Designing a minibinder against an HK97 gp10 family phage protein

The target, an HK97 gp10 family phage protein from Hyphomicrobiales: MVKQTLSASVRQFANMTKMQMRDVFAESVQDVVDAAQLPRAKGGRIPVDTGNLRNSLASGLNGTIGAPDATSYVVTLSQLELGDIAQFAWTAPYARRIELGFSGTDSLGRTYEQAGAHFLGSAVAQWPQFVTANAARLEK

The starting binder, 90 residues long: QLKGLHKLKKPIIIPGGEATVVKDKKGKKVVKIKKNKKGTVELVISMEPINEEIKEELYEMLKENFPELSEEELEEALEIVVEAIEEDDN

Co-folded model of the target and the binder:
Amino acid sequence: MVKQTLSASVRQFANMTKMQMRDVFAESVQDVVDAAQLPRAKGGRIPVDTGNLRNSLASGLNGTIGAPDATSYVVTLSQLELGDIAQFAWTAPYARRIELGFSGTDSLGRTYEQAGAHFLGSAVAQWPQFVTANAARLEK
Amino acid sequence: QLKGLHKLKKPIIIPGGEATVVKDKKGKKVVKIKKNKKGTVELVISMEPINEEIKEELYEMLKENFPELSEEELEEALEIVVEAIEEDDN
Repeated sequence: MVKQTLSASVRQFANMTKMQMRDVFAESVQDVVDAAQLPRAKGGRIPVDTGNLRNSLASGLNGTIGAPDATSYVVTLSQLELGDIAQFAWTAPYARRIELGFSGTDSLGRTYEQAGAHFLGSAVAQWPQFVTANAARLEK
Repeated sequence: QLKGLHKLKKPIIIPGGEATVVKDKKGKKVVKIKKNKKGTVELVISMEPINEEIKEELYEMLKENFPELSEEELEEALEIVVEAIEEDDN
């Protein structure tokens, strides 16, 4: 009985709710990648010399990863559906070192230390604030 | 209305590794992490699964939008909504 009386109206509510959740999720992911891609010169953390690190960003859904490009995530996220797995890889061979930093000793016994930029970690740390803000903005 | 969304699963950072996505026998997407990729950094994120706080918010939204429904009918409506949201769109 109840399922039959709930058909069209409840399914429409479910579809609209699914779209709202998808929008909050996709916009929050985009906020994270935006923050990760924000250059030091503009208040972010990712270093920009030639732009190679930013340009090495490869983005994809569900295991299908596209060609690297600094804005690859924008098109990828426009295609996102709820339930998708989104992937973003900084494919430059030095990306980990820039993110986490480096400590080492050269052959002359001199120690070197490079502080991590944490361009991705700092962006991910903002996830709760991004989600909360997007959920509030898309509230009806 | 969907205030529980702030508890969405945090993105996962994989330094020096990569993620692959496969489907299990039921068609569910599964992430496998391979930790031998050198020098790269990867971010992996998905929304999964609907937790009890989100269910409570969905129930209150249903009660607001369908005030004529009994408690039993609202619970059945919630099941329909949760199933629809968790349905694979592919």

At the center of the site, the binder's fourth strand pairs with the target strand running from Ala86 to Trp90. The binder's two helices lie against the target helix bearing Val10, Phe13 and Lys18, while its N-terminal loop runs past target Met21, Val24 and Trp127.

All structures and binding outcomes here are computed predictions rather than measurements. Each design makes substitutions in the parent sequence, meaning the best binder so far.

1. Q: How does p.Thr40Ala + p.Asn65Lys change affinity? Binder loop residue Thr40 touches target Thr91, and Asn65, in the first helix, touches target Phe13.

A: Predicted affinity is about the same, so the parent sequence stays. Both new residues only graze the target, suggesting that the old contacts contribute little.

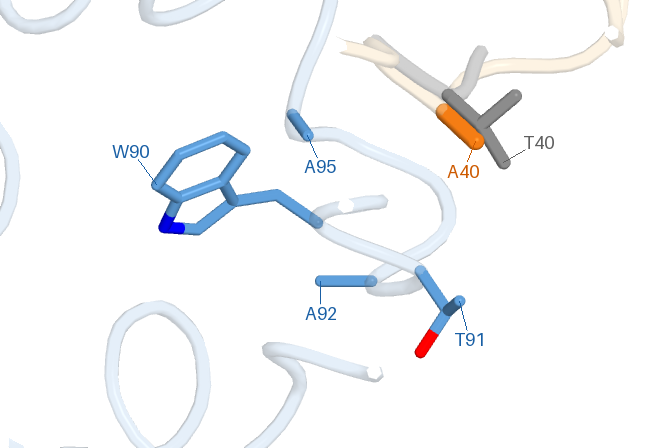
The p.Thr40Ala site, with the old side chain in gray, the new one in orange, and target Trp90, Thr91, Ala92 and Ala95 in blue. Only one of the repeated predictions is pictured each time, with dashes for its possible hydrogen bonds; some don't hold up in repeat predictions, and the text doesn't count them.

2. Q: What happens to affinity with p.Lys29Tyr + p.Val44Trp + p.Met61Ile? Lys29, on the binder's third strand, touches target Asn62 and Ile85, hydrogen-bonds to Gly83 and forms a salt bridge with Asp84. Binder Val44 brushes the target strand, and Met61 meets target Phe13.

A: Modeled affinity holds steady. Tyr29 keeps the packing without the polar bonds, Trp44 remains peripheral, and Ile61 still meets target Phe13. The salt bridge appears dispensable.

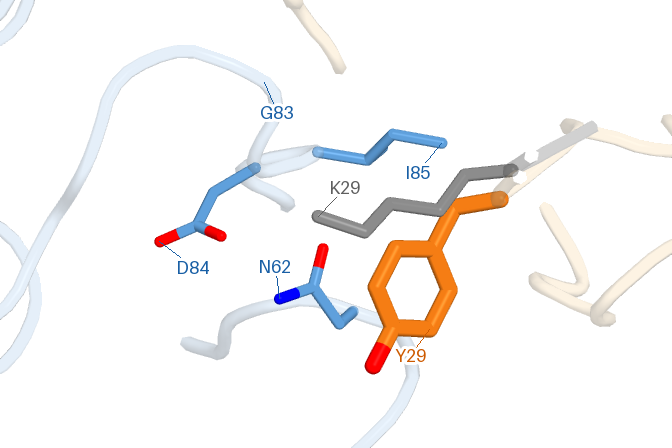
The p.Lys29Tyr site with target Asn62, Gly83, Asp84 and Ile85.

3. Q: Does p.Leu2Phe + p.Lys9Arg make a stronger partner? In the binder's N-terminal loop, Leu2 skims target Thr17, Met21 and Ala135, and Lys9 skims target Trp127.

A: No, an equivalent one is predicted. Phe2 settles against target Thr17 and Met21, and Arg9 makes a backbone hydrogen bond to target Trp127. The contacts do not explain why this brings no gain.

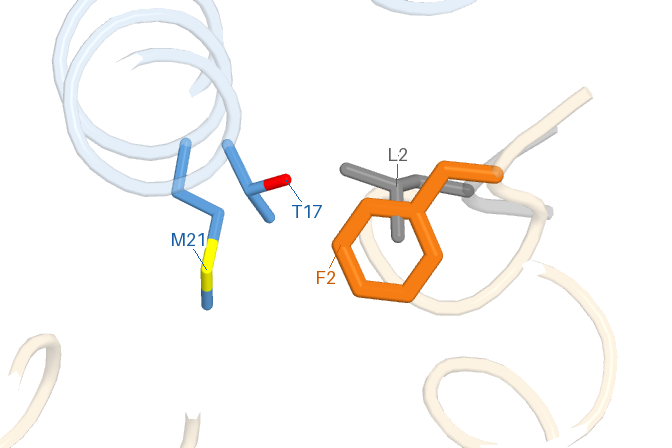
The p.Leu2Phe site with target Thr17 and Met21.

4. Q: How does p.Lys10Ile + p.Ile45Val change affinity? Binder Lys10 grazes the target helix around Trp127. Ile45, on the pairing strand, rests against target Phe25, Val29 and Trp127.

A: The model leaves it essentially unchanged. Val45 keeps its backbone bond to target Ala86 but no longer reaches Trp127, which binder Ile10 now touches. The changes may offset each other.

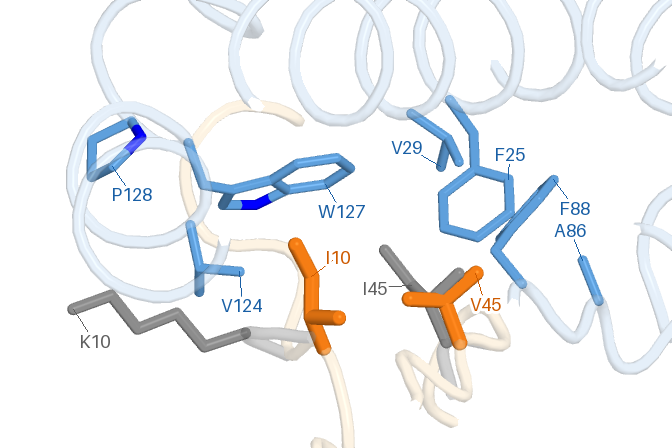
The p.Lys10Ile + p.Ile45Val sites, with target residues including Phe25, Val29, Ala86 and Trp127.

5. Q: What happens when p.Gly39Lys + p.Val44Thr + p.Phe66Ile is introduced? Binder loop residue Gly39 makes backbone bonds with target Ala95 and Arg96. Binder Val44 is peripheral, and Phe66, between the helices, covers target Ser9, Val10 and Phe13.

A: Computed affinity stays level. Lys39 keeps the backbone bonds and adds target Pro93, Thr44 remains peripheral, and Ile66 lets go of target Phe13. Preserved backbone pairing may explain the tolerance.

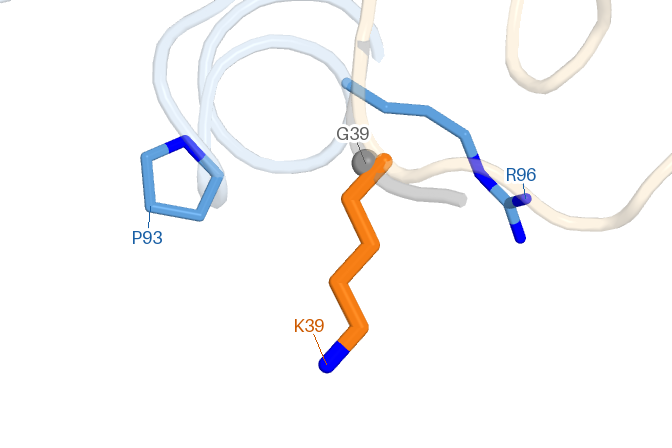
The p.Gly39Lys site with target Pro93 and Arg96.

6. Q: Does p.Leu5Phe + p.Val41Phe give the target a stronger partner? Binder loop residue Leu5 touches target Met21 and Val24. Val41, on the pairing strand, bonds to the backbone of target Trp90 and sits against Ala95 and Arg96.

A: No, a weaker one is predicted, and the parent sequence stays. Phe5 adds target Ala135, and Phe41 extends to target Glu99, Leu100 and Leu120, while binder Pro15 loses target Leu100. The ring at 41 may crowd its neighbors, though either substitution could be responsible.

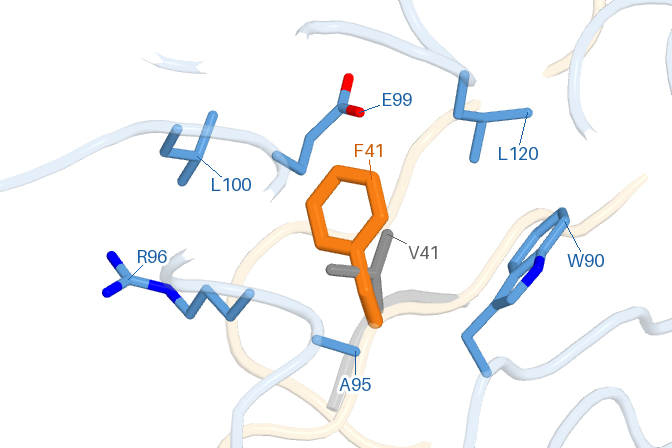
The p.Val41Phe site with target Trp90, Ala95, Arg96, Glu99, Leu100 and Leu120.

7. Q: How does p.Ile13Lys + p.Lys29Leu change affinity? Ile13, on the binder's first strand, touches target Leu120 and Val124, while Lys29 holds the salt bridge to target Asp84.

A: Little change is predicted. The binder shifts, and neither new residue keeps a stable contact. Fresh packing, including binder Leu2 against target Phe13 and Met16, may compensate.

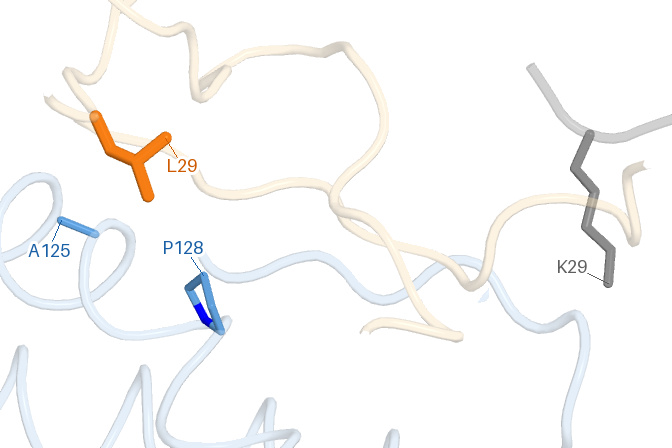
The p.Lys29Leu site, with the old binder overlaid on the new pose, and target Ala125 and Pro128.

8. Q: What happens to affinity with p.Glu73Tyr + p.Asp89Glu? Glu73, in the binder's second helix, has no lasting contact. Asp89, in its tail, pairs with target Lys18 but lies near the like-charged Glu81.

A: Predicted affinity holds steady. Neither new residue engages the target, so losing an attraction and a repulsion together may roughly cancel.

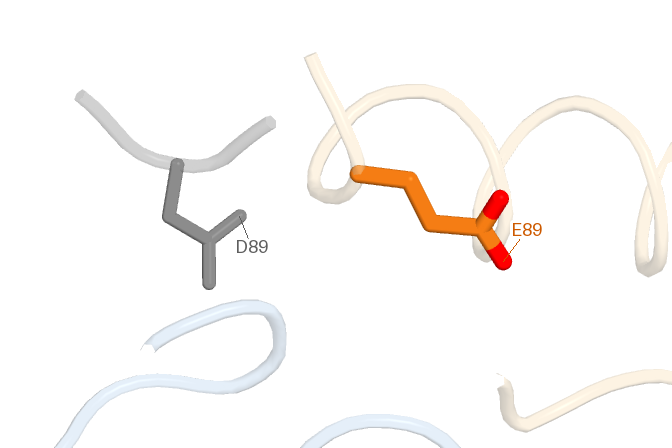
The p.Asp89Glu site, with the old binder overlaid on the new pose.

9. Q: Could you check whether p.Val21Glu + p.Met47Lys makes a stronger partner? Val21, on the binder's second strand, touches target Asn62, Gly63 and Ile85. Loop residue Met47 touches target Met21, Phe25 and Leu82.

A: It makes an equivalent one in the model. Glu21 retains only target Ile85, and Lys47 only target Leu82, suggesting that the lost packing is not essential.

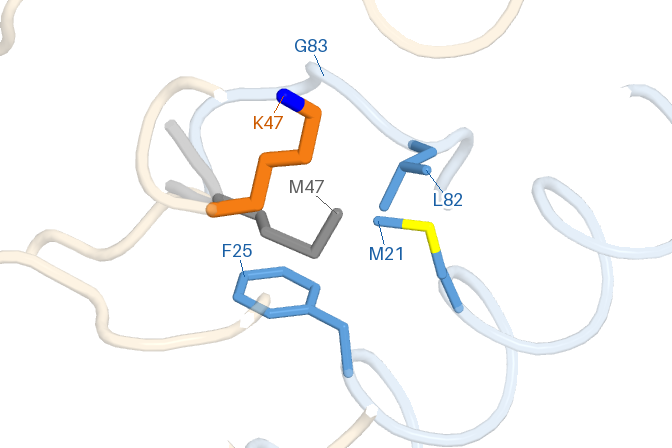
The p.Met47Lys site with target Met21, Phe25, Leu82 and Gly83.

10. Q: How does p.Val41Asp + p.Leu43Gln + p.Glu73Ile change affinity? Binder Val41 pairs with target Trp90 and touches Ala95 and Arg96. Binder Leu43 pairs with target Phe88 and rests against it and Leu120. Binder Glu73 is free.

A: It sharply lowers predicted affinity, and the design is set aside. The strand slips by two residues: Gln43 now pairs with target Trp90, and binder Ile45 with target Phe88. Asp41 forms a salt bridge with target Arg97, and Ile73 grazes target Leu6. Polar side chains probably suit the strand's hydrophobic face poorly, though no substitution is tested alone.

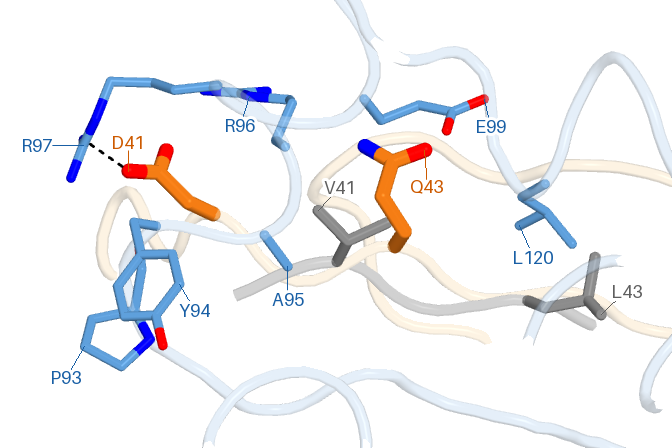
The p.Val41Asp + p.Leu43Gln sites, with the old binder overlaid on the new pose and target residues including Ala95, Arg96, Arg97 and Leu120.

11. Q: What happens when p.Thr40Ile + p.Ser46Tyr + p.Leu62Ile is introduced? Flanking the binder's pairing strand, Thr40 touches target Thr91 and Ser46 touches target Ile85. Leu62, in the first helix, meets target Phe13.

A: Modeled affinity stays level. Each replacement keeps its predecessor's partner, which probably explains the tie.

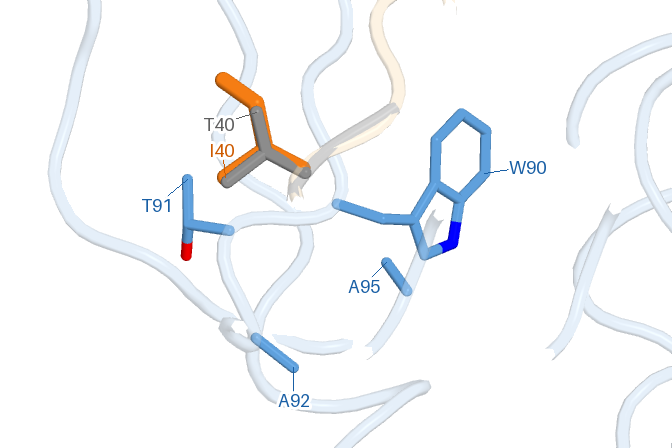
The p.Thr40Ile site with target Trp90, Thr91, Ala92 and Ala95.

12. Q: Does p.Leu8Phe + p.Leu58Ser make a stronger partner? Binder loop residue Leu8 meets target Trp127 through packing and a backbone hydrogen bond. Leu58, in the first helix, skims target Thr17.

A: No, a comparable one is expected. Phe8 spreads across target Val24, Phe25, Trp127 and Val131 but loses the hydrogen bond, and binder Met47 loses target Met21. Ser58 has no stable contact. Gains and losses may balance.

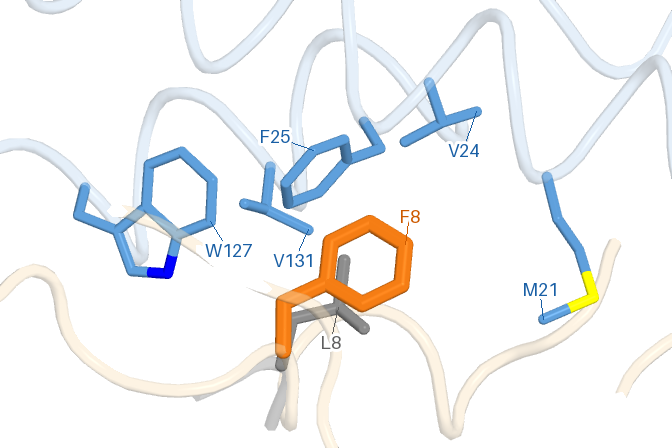
The p.Leu8Phe site with target Met21, Val24, Phe25, Trp127 and Val131.

13. Q: How does p.Val31Ser + p.Ile85Met change affinity? Val31, on the binder's third strand, touches target Ile85. The binder's own Ile85, in its second helix, touches target Lys18 and Met21.

A: Predicted affinity hardly moves. Ser31 keeps its partner, and Met85 trades target Lys18 for Thr17, apparently an even exchange.

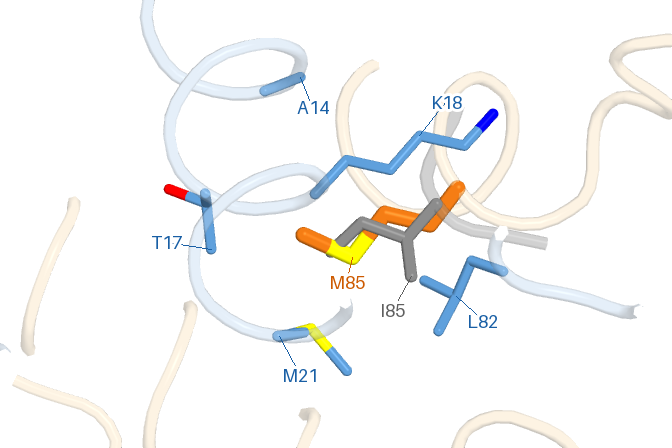
The p.Ile85Met site with target Ala14, Thr17, Lys18, Met21 and Leu82.

14. Q: What happens to affinity with p.Ser46Tyr + p.Ala84Val? Binder Ser46 touches target Ile85, and Ala84, in the second helix, makes a backbone hydrogen bond to target Lys18.

A: Predicted affinity rises, and this design becomes the parent sequence. Val84 keeps the bond and adds packing against target Ala14 and Asn15, while Tyr46 still touches target Ile85. Since Tyr46 also appears in the neutral design 11, a snugger fit between the helices is a plausible reason, but neither substitution is isolated.

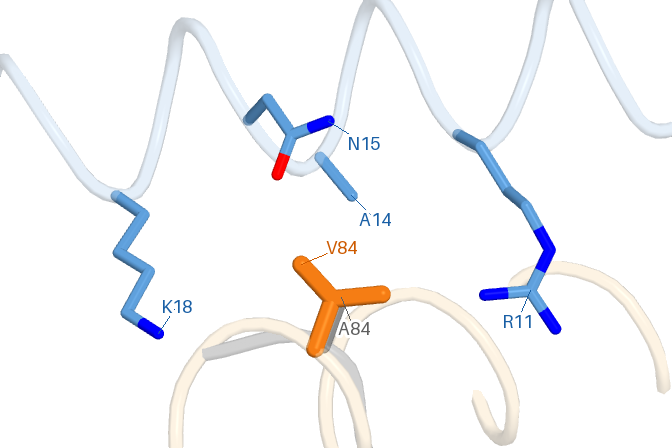
The p.Ala84Val site with target Arg11, Ala14, Asn15 and Lys18.

15. Q: Does p.His6Ile + p.Met47Lys make a stronger partner than the new parent sequence? Binder loop residue His6 touches target Val131, and Met47 touches target Met21, Phe25 and Leu82.

A: No, an equivalent one is predicted, so neither substitution is kept. Ile6 adds target Met21 and Val24, while Lys47 again retains only target Leu82. Hydrophobic contact seems merely to be redistributed.

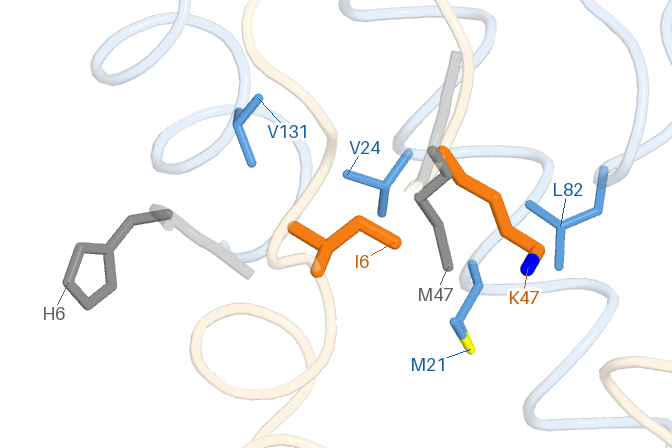
The p.His6Ile + p.Met47Lys sites, with the old binder overlaid on the new pose, and target Met21, Val24, Leu82 and Val131.

16. Q: How does p.Lys9Phe + p.Lys10Glu + p.Leu69Phe change affinity? Both binder lysines brush target Trp127, and Lys10 also skims target Val124. Leu69, between the binder's helices, touches target Leu6.

A: It raises predicted affinity, and all three substitutions carry forward. Phe9 nestles against target Phe25, Leu82 and Trp127, with a backbone hydrogen bond to the last. Phe69 spans target Leu6 and Val10, and Glu10 has no lasting contact. The rings probably cover hydrophobic surface more fully, although the credit cannot be divided among the three.

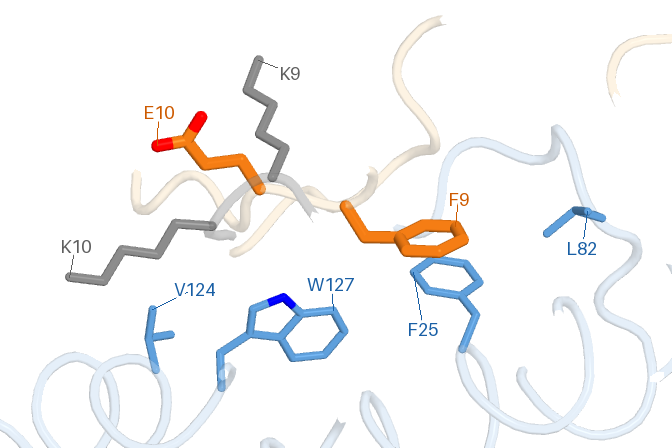
The p.Lys9Phe + p.Lys10Glu sites with target Phe25, Leu82, Val124 and Trp127.

The best overall is design 16, carrying p.Lys9Phe + p.Lys10Glu + p.Ser46Tyr + p.Leu69Phe + p.Ala84Val. It is predicted to be far better than the start, and its interface is modeled with confidence.

Its sequence: QLKGLHKLFEPIIIPGGEATVVKDKKGKKVVKIKKNKKGTVELVIYMEPINEEIKEELYEMLKENFPEFSEEELEEALEIVVEVIEEDDN

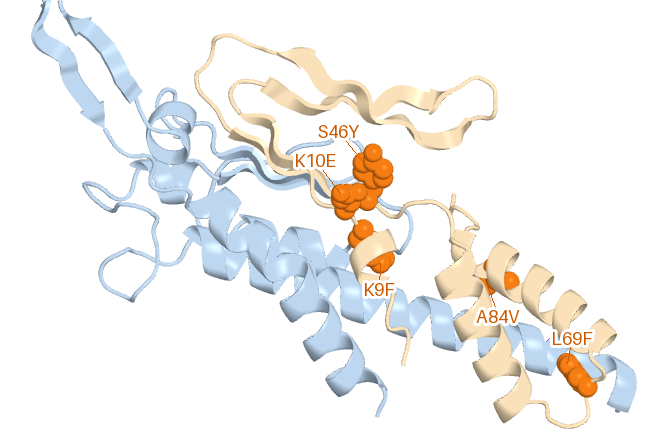
The final complex, with the target in pale blue, the binder in pale orange, and side chains that differ from the start as orange spheres.

So what does this target want? The predictions favor a paired strand with aliphatic side chains at binder positions 41, 43 and 45, bonded through the backbone to target Trp90, Phe88 and Ala86. Valine, leucine and isoleucine fill these roles, with valine also tolerated at 45.

Around that strand, they favor fuller hydrophobic packing: Phe9 against target Phe25, Leu82 and Trp127, Phe69 against target Leu6 and Val10, and Val84 against target Ala14 and Asn15. These gains come in combinations that also include binder Glu10 and Tyr46. Binder positions 29, 40, 44 and 47 are more forgiving, and neither starting salt bridge looks essential.

The predictions argue against disturbing the strand's hydrophobic face. Both designs with weaker modeled binding replace binder Val41, one with a bulky ring and the other with a charge alongside a polar residue at 43. Extra contacts alone do not ensure a gain, so the favored approach is to keep that face modest in size and nonpolar while filling out the packing around it.